User: How does a small protein cover a greasy helical surface while also satisfying the polar groups around it? That is the problem at this site on the bacterial 6-hydroxy-3-succinoylpyridine 3-monooxygenase HspA.

Target sequence, possibly a single domain: MTRVISYIDGFNLYFGLRSKGWRKYYWLDLVALSTSLLKPGQELQAVHYFTTRIRNNRHNSQDIQRQNMYLEALGMRPALSLHFGHYLEKPKQCRKCGATWMDFEEKMTDVNIAVQLLADAFDDRFDTALLVSADSVLTSPVRQVRNRFPLKRIVVAQPPGRHSSELTKAATGFVTVGEDKLRQSQLPPLVARSDGFVLQRPTYWT

Starting minibinder, 75 residues: QEDDEDWALLLAAILLAQDGDVSEDARQAAAYIALQLLQEGLRDRTKYFQNEDGEVWRFSPSDPADIERFLRRLR

Predicted complex (target, then binder):
Amino acid sequence: MTRVISYIDGFNLYFGLRSKGWRKYYWLDLVALSTSLLKPGQELQAVHYFTTRIRNNRHNSQDIQRQNMYLEALGMRPALSLHFGHYLEKPKQCRKCGATWMDFEEKMTDVNIAVQLLADAFDDRFDTALLVSADSVLTSPVRQVRNRFPLKRIVVAQPPGRHSSELTKAATGFVTVGEDKLRQSQLPPLVARSDGFVLQRPTYWT
Amino acid sequence: QEDDEDWALLLAAILLAQDGDVSEDARQAAAYIALQLLQEGLRDRTKYFQNEDGEVWRFSPSDPADIERFLRRLR
């Protein structure tokens, strides 16, 4: 029995689905998806989902509600842990005039993934890490795990339409997440809470 | 690019080196990784960030005071 932990880069996965026009697959059961990517003899120990909350911009209340419904439905899966990133503000400086300004870079998701991956490797919580992302920023963390723990494997599952040659070269192996896996790994359209309220797949995601 | 991936690893290593929820061996290994990145030249790369109060902070990995301030501000 080989222990597997899944690490899901929510932004990278979302942009992959969005780039294909596949909002019909947004109601995704990430535990089922991760399980579908395992080989015989592997057992899924945990799924870590790294994402950010949609920022309120006055006119996106339906997007926020759809995300909240999804996150609540997904969070009912016992094996899944939610990890929210923060925006890390980065001042930028004009090389010509020296003026500075602020830009928002979402980097805490990448750092949170690296922290969890390294912590789990150091504490020997997996034999194989399944990394659902094609973000090249994760290359150095992946390389470090493999260099320090040469018997552990890291398999990169590239979201649709996403690819990183640097990340896949650093990994033990890679696969592409196919449309059939996404179709087969949807949450039920209706998900009941313990208090009787029913979480419902948004009609916009059909 | 390469800078972004090394920065993610550096920050993760710094956070993990001070994480009370992992083993002492894991903290020491994380500290070693952070030191290696600083020795490999990341120490000469300065990053700026701004907190919610609008203050712009310089972060130089080669300056221990900057590292301490960064960890306080991140929380």

Reply: Every structure and outcome here is a computed prediction, and none is a measurement. Initially, the binder's first helix lays L9, L11, A12, L15 and L16 across a target surface that includes V111, A114, V115, L118 and P141. Its second helix covers target F122, and its third reaches target M108. Hydrogen bonds go to target S140 and D123. Each round is compared with the parent, the best design so far.

User: Could E5->D/I33->L give the binder a tighter hold on the target?

Reply: No, the predicted hold stays similar. Near the start of helix 1, D5 adds a hydrogen bond to target S140 but stops resting against T139. In helix 2, L33 keeps target Q144 and loses F122, while binder S23 gains a backbone hydrogen bond to target D123. Gains and losses may cancel. The starting design remains the parent.

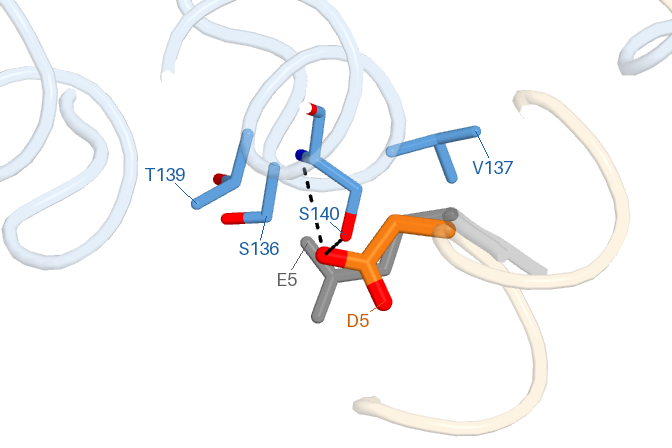
E5->D, with the old side chain gray, the new one orange, and target S136, V137, T139 and S140 blue. Dashes in these pictures mark polar contacts in a single prediction; the discussion ignores those that don't recur across predictions.

User: Relative to the parent, is E5->K/A30->I a tighter or a looser binder?

Reply: Looser, by prediction, with no reliable placement on the target. Lysine reverses the charge of a residue that hydrogen-bonds to the backbone of target S140, and isoleucine adds bulk where helix 2 grazes target F122. Either could be responsible, and neither is kept.

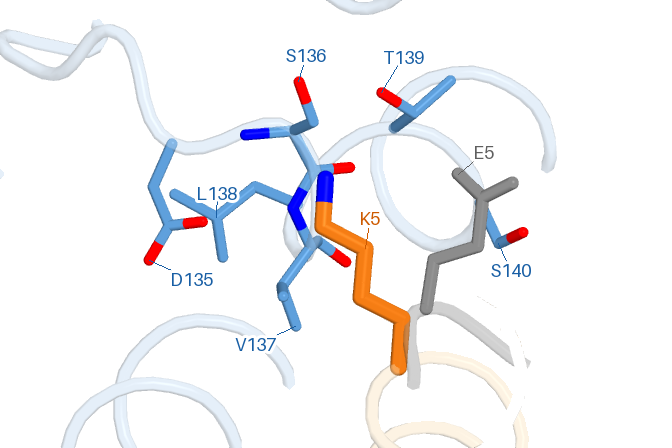
E5->K overlaid on the parent's pose, near target residues D135 through S140.

User: Would you expect E5->S to loosen this binder's hold?

Reply: No, it tightens the predicted hold greatly. Where E5 hydrogen-bonds to the backbone of target S140, S5 bonds to the backbones of V137, T139 and S140, and to the S140 side chain. A short hydroxyl side chain probably nestles closer to these groups than glutamate can. The binder also shifts, bringing F70 onto target M108 and giving S23 a backbone bond to target D123. This becomes the parent.

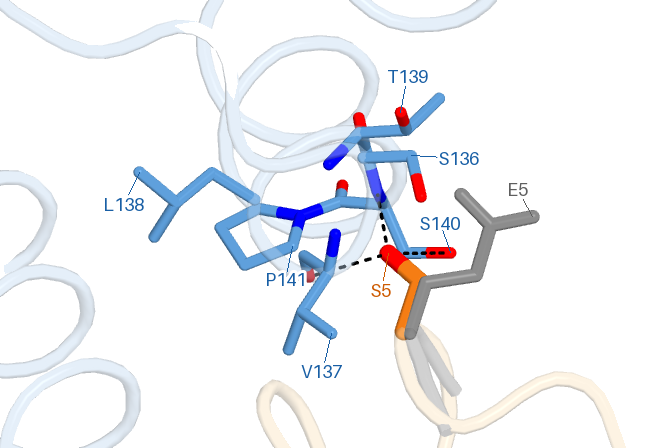
E5->S beside target V137, L138, T139 and S140.

User: Does the F49->V variant hold on more tightly?

Reply: Seemingly not; its modelled grip loosens. Neither side chain at this strand 1 position has a lasting target contact. The binder moves, its L16 gaining target V115 and its F70 losing target M108. Phenylalanine may support the binder's own fold and so act indirectly. F49 stays.

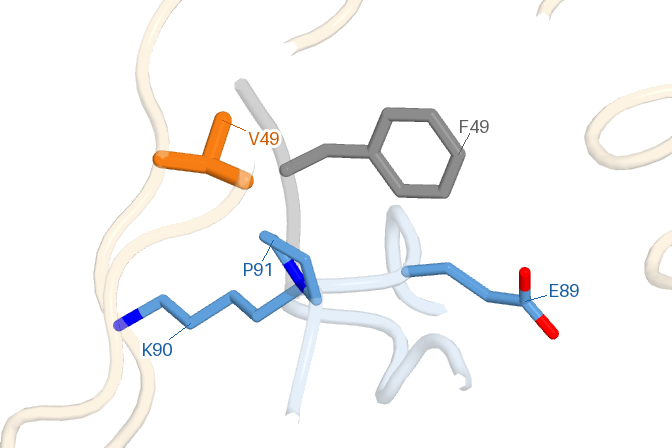
F49->V near target E89, K90 and P91, with the parent overlaid on the new pose.

User: What's the verdict on L9->F?

Reply: Strongly unfavourable, with much weaker predicted binding. L9 in helix 1 fits against target S140, P141 and Q144, and the variant has no dependable pose. Both residues are hydrophobic, so the likely trouble is the size and shape of the rigid ring. The parent keeps leucine.

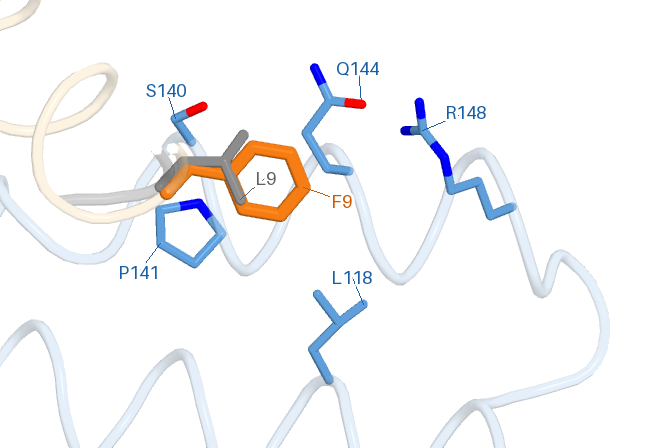
L9->F among target L118, S140, P141, Q144 and R148.

User: Characterise the binding outcome of A12->L/F70->K.

Reply: Severely impaired binding is predicted, and the arrangement of the complex becomes uncertain. A12 in helix 1 sits against target A114 and V115, where leucine may not fit. In helix 3, lysine puts a charge where F70 meets the nonpolar target M108. Their effects cannot be separated, and both are dropped.

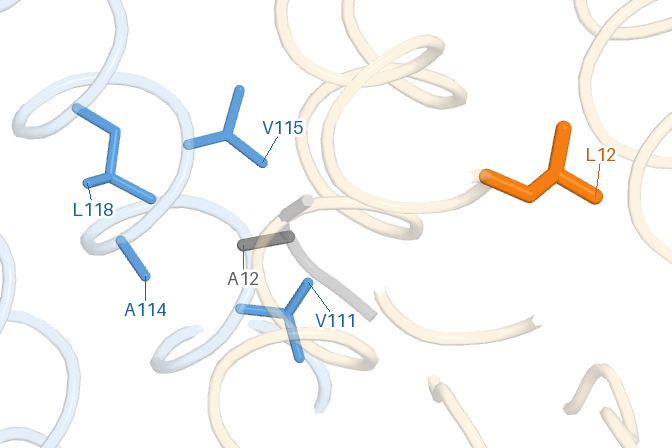
A12->L overlaid on the parent's pose, facing target V111, A114, V115 and L118.

User: Could E52->Q give the binder a tighter hold?

Reply: No, the computed hold is about the same. This loop residue goes from having no consistent partner to leaning on target R55. As the pose shifts, binder R73 meets target L88, but binder S23 loses its backbone bond to target D123. The exchange appears roughly even, and the parent stands.

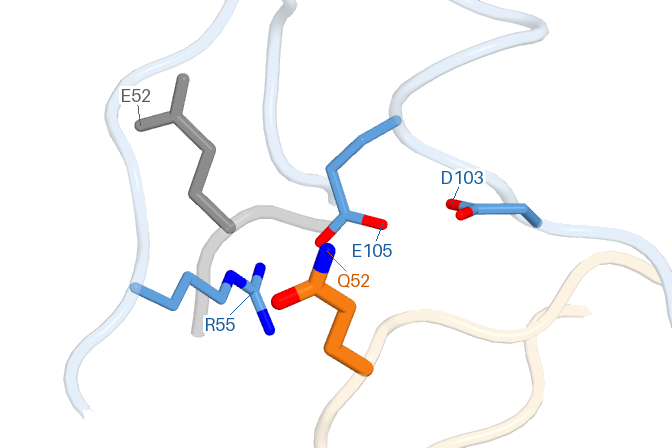
E52->Q near target R55, D103 and E105, with the parent overlaid on the new pose.

User: Is A12->K/L15->M tighter or looser than the parent?

Reply: Far looser in the prediction, with no trustworthy pose. Both original helix 1 residues touch target V115. Methionine preserves hydrophobic character, whereas lysine brings length and charge to a nonpolar patch. That makes K12 the likelier cause, although the pair does not prove it. Neither is carried forward.

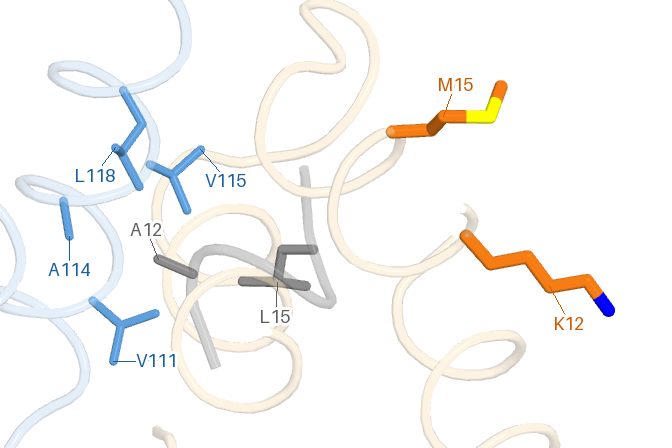
A12->K/L15->M overlaid on the parent's pose, beside target V111, A114, V115 and L118.

User: Would you expect D4->N/A12->I to loosen the hold?

Reply: Yes, the predicted hold loosens sharply, and no clear pose emerges. In the parent, D4 only brushes target V137, while A12 lies against target A114 and V115. Leucine, lysine and now isoleucine at position 12 all accompany large losses. This suggests a shortage of room, though each comes with a second replacement. The parent is unchanged.

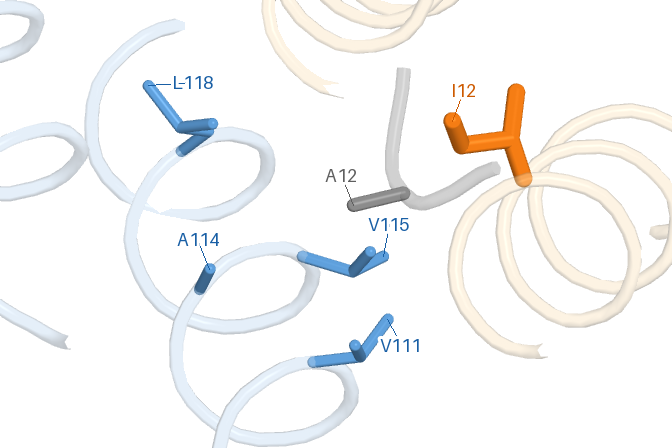
A12->I facing target V111, A114, V115 and L118.

User: Does Y32->Q/Y48->Q hold on more tightly?

Reply: Seemingly yes, its modelled grip is tighter. Neither tyrosine steadily touches the target in the parent. Q32 in helix 2 just reaches target R148, and Q48 in strand 1 has no regular partner. The binder repositions, setting W57 against target K90 and F70 against target L88. The benefit may therefore be indirect, and neither replacement can be credited alone. Both enter the new parent.

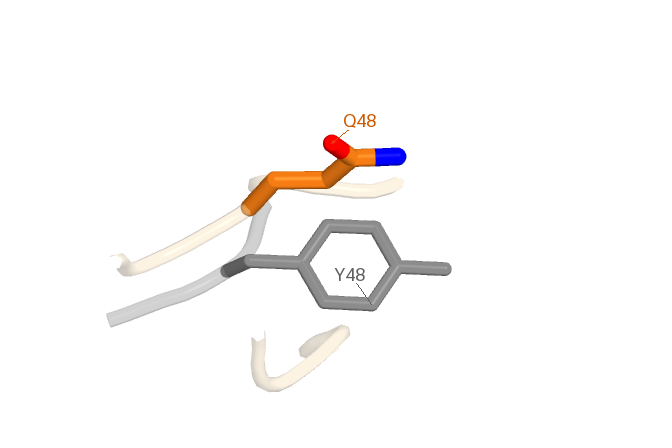
Y48->Q with the earlier binder overlaid on the new pose and no target residue close enough to draw.

User: What's the verdict on L9->F/Q32->E?

Reply: Very unfavourable: predicted binding is far weaker, and the pose is unresolved. Glutamate at position 32 could in principle attract target R148, but it does not rescue this variant. L9->F alone already does comparable damage, so crowding near target P141 is a plausible explanation. Both are discarded.

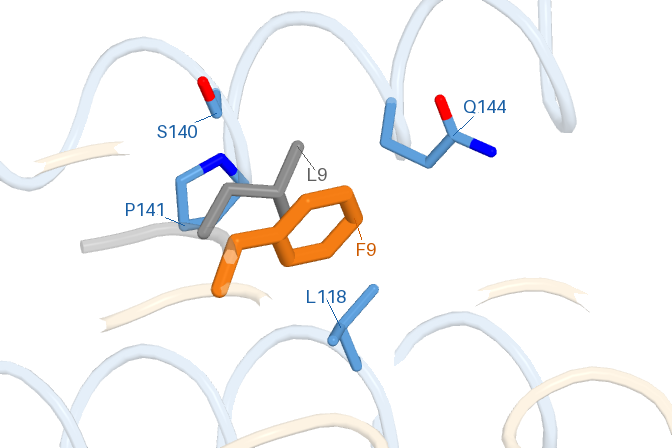
L9->F beside target L118, S140, P141 and Q144.

User: How would you characterise L15->A/Q32->Y?

Reply: Binding is essentially unchanged in the prediction. A15 retains only a glancing contact with target V115, and Y32 gives up the light touch on target R148. Binder W57 and F70 also leave target K90 and L88, respectively. Those contacts, and the full leucine at position 15, thus seem dispensable here. The parent keeps L15 and Q32.

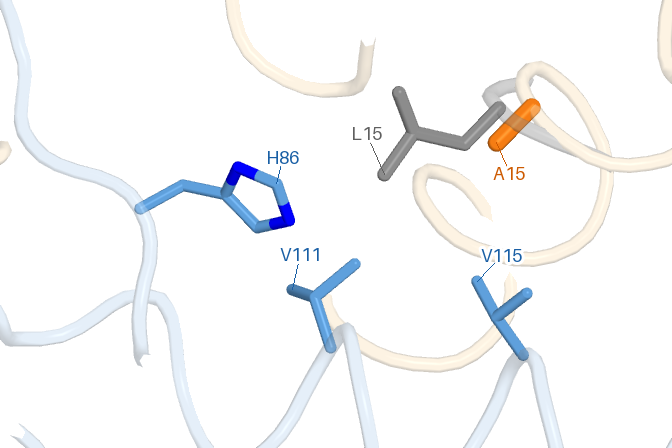
L15->A near target H86, V111 and V115.

User: Could A12->K/V22->K tighten the hold?

Reply: No, the expected hold is far looser, without a credible pose. Lysine again replaces the small residue facing target A114 and V115. V22, in a loop, only skims target A119 and D123. The loss fits a size limit at position 12, though K22 may contribute. Neither is retained.

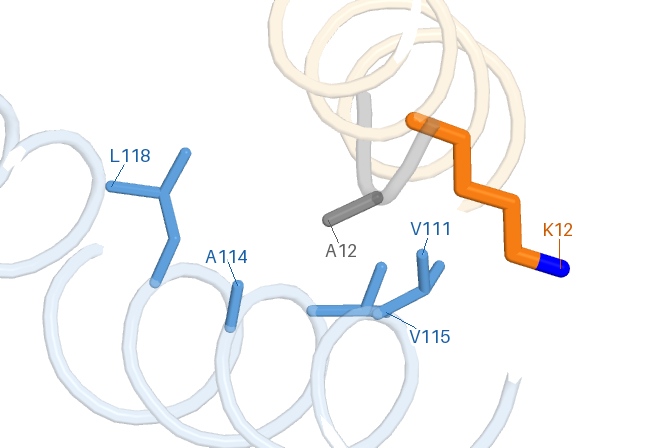
A12->K beside target V111, A114, V115 and L118.

User: Compared with the parent, is L9->Y/D53->N tighter or looser?

Reply: Much looser, as computed, and its placement is unreliable. The binder's loop residue D53 has no persistent target contact, so suspicion falls on position 9. Like phenylalanine, tyrosine probably fits poorly where leucine meets target S140, P141 and Q144. The parent stays.

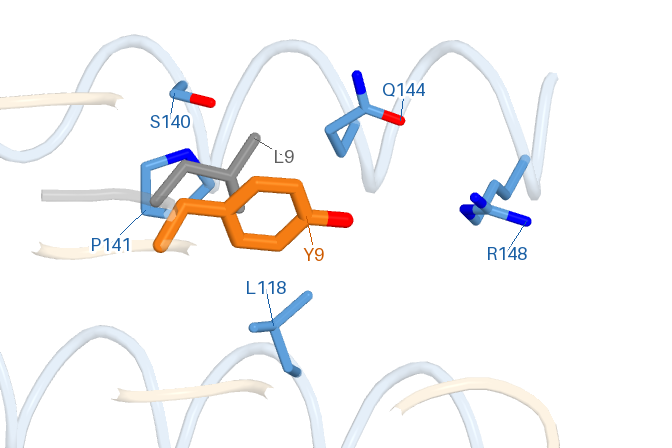
L9->Y among target L118, S140, P141, Q144 and R148.

User: Would you expect D6->T/Q32->R to loosen the hold?

Reply: No, the predicted hold is about unchanged. In helix 1, T6 trades aspartate's hydrogen bond to target S140 for a faint contact, while R32 puts a positive charge near target R148. Both look costly, so the contacts do not explain this tolerance. Neither is adopted.

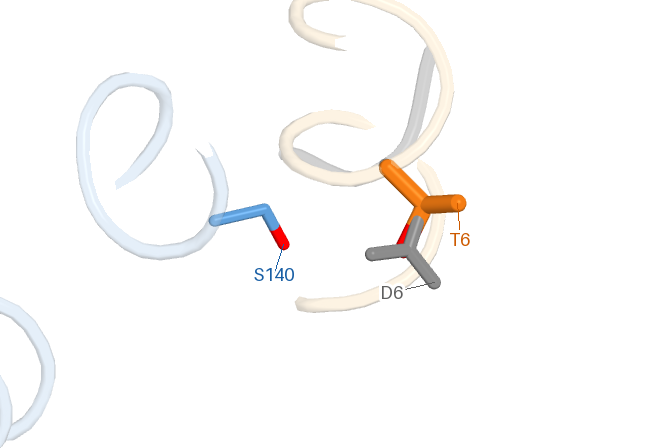
D6->T beside target S140.

User: Does L10->F/L74->Y hold on more tightly?

Reply: Seemingly yes, binding is predicted to improve. L74 in helix 3 hardly reaches target H86. Y74 lies against target H86 and M108, makes a backbone hydrogen bond with H86, and hydrogen-bonds to target N112. A ring tipped with a hydroxyl plausibly suits this partly polar patch.

Along helix 1, S5, L9 and L16 gain packing against target S140, L118 and V115, respectively, while binder W57 loses target K90. Position 10 has no stable target contact before or after. The contacts point to Y74, but no variant isolates it. Both replacements pass into the new parent.

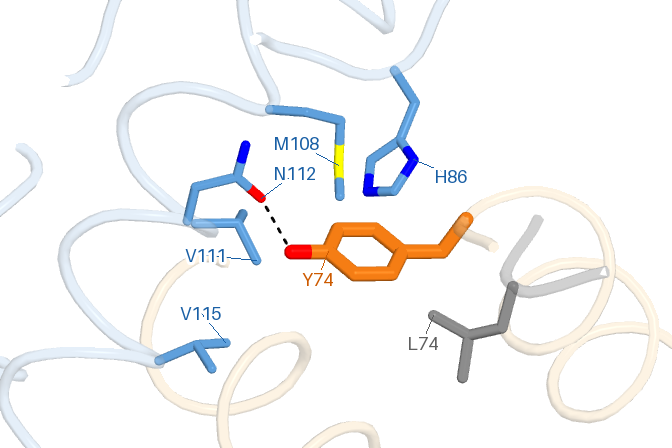
L74->Y near target H86, M108 and N112, with the earlier binder overlaid on the new pose.

User: What's the verdict on A26->L?

Reply: Neutral, with similar predicted binding. In helix 2, leucine keeps alanine's contact with target F122 and adds A119. However, binder L16 loses that same A119, L9 loses target L118, and S23 loses its backbone bond to target D123. The extra bulk seems merely to redistribute contacts, and A26 stays.

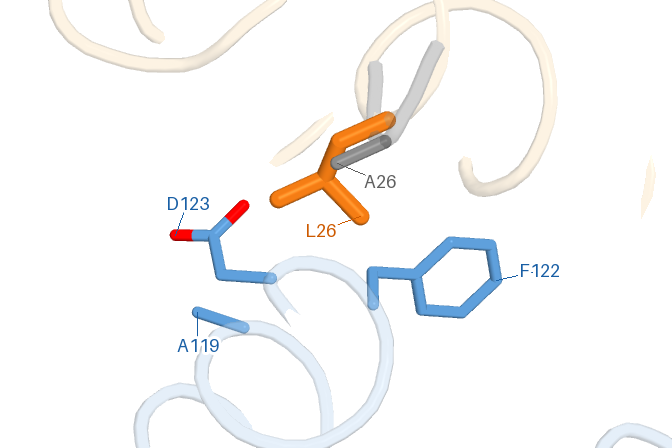
A26->L beside target A119, F122 and D123.

User: Which design is best overall, and what does this target want from a binder?

Reply: The best carries E5->S/L10->F/Y32->Q/Y48->Q/L74->Y. It has a confidently modelled interface and is predicted to bind far better than the start.

Its sequence: QEDDSDWALFLAAILLAQDGDVSEDARQAAAQIALQLLQEGLRDRTKQFQNEDGEVWRFSPSDPADIERFLRRYR

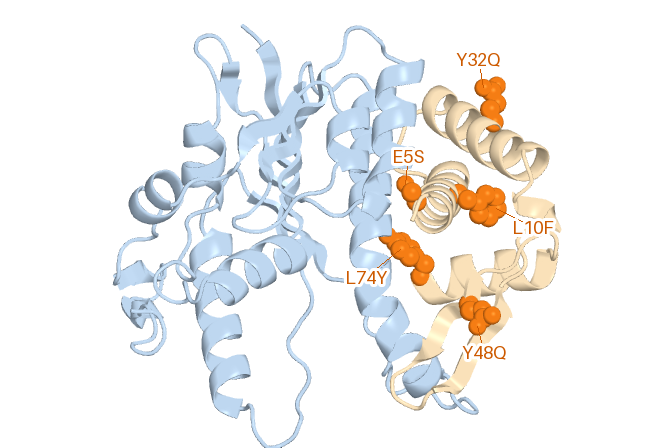
The whole final complex, with the target pale blue, the binder pale orange, and side chains that differ from the start as orange spheres.

The predictions favor a closely fitting hydrophobic first helix with a small polar residue near its start. Serine at position 5, bonding to the backbone of target V137, T139 and S140, is the clearest individual gain. They also favor leucine at 9 against target P141 and Q144, and apparently alanine at 12 against target A114 and V115. Binder L11, L15 and L16 complete that face, though position 15 seems to tolerate a smaller residue.

In helix 2, nonpolar A26, A29 and I33 cover target F122, while nearby S23 hydrogen-bonds to target D123. In helix 3, the favored design sets aromatic F70 and Y74 against target M108, with the tyrosine also engaging target H86 and N112.

The predictions argue against aromatic rings at binder position 9, against valine in place of F49, and probably against bulky or charged side chains at 12. Added contacts at 26 or 52 bring no predicted gain, so a new contact is best weighed against whatever it displaces.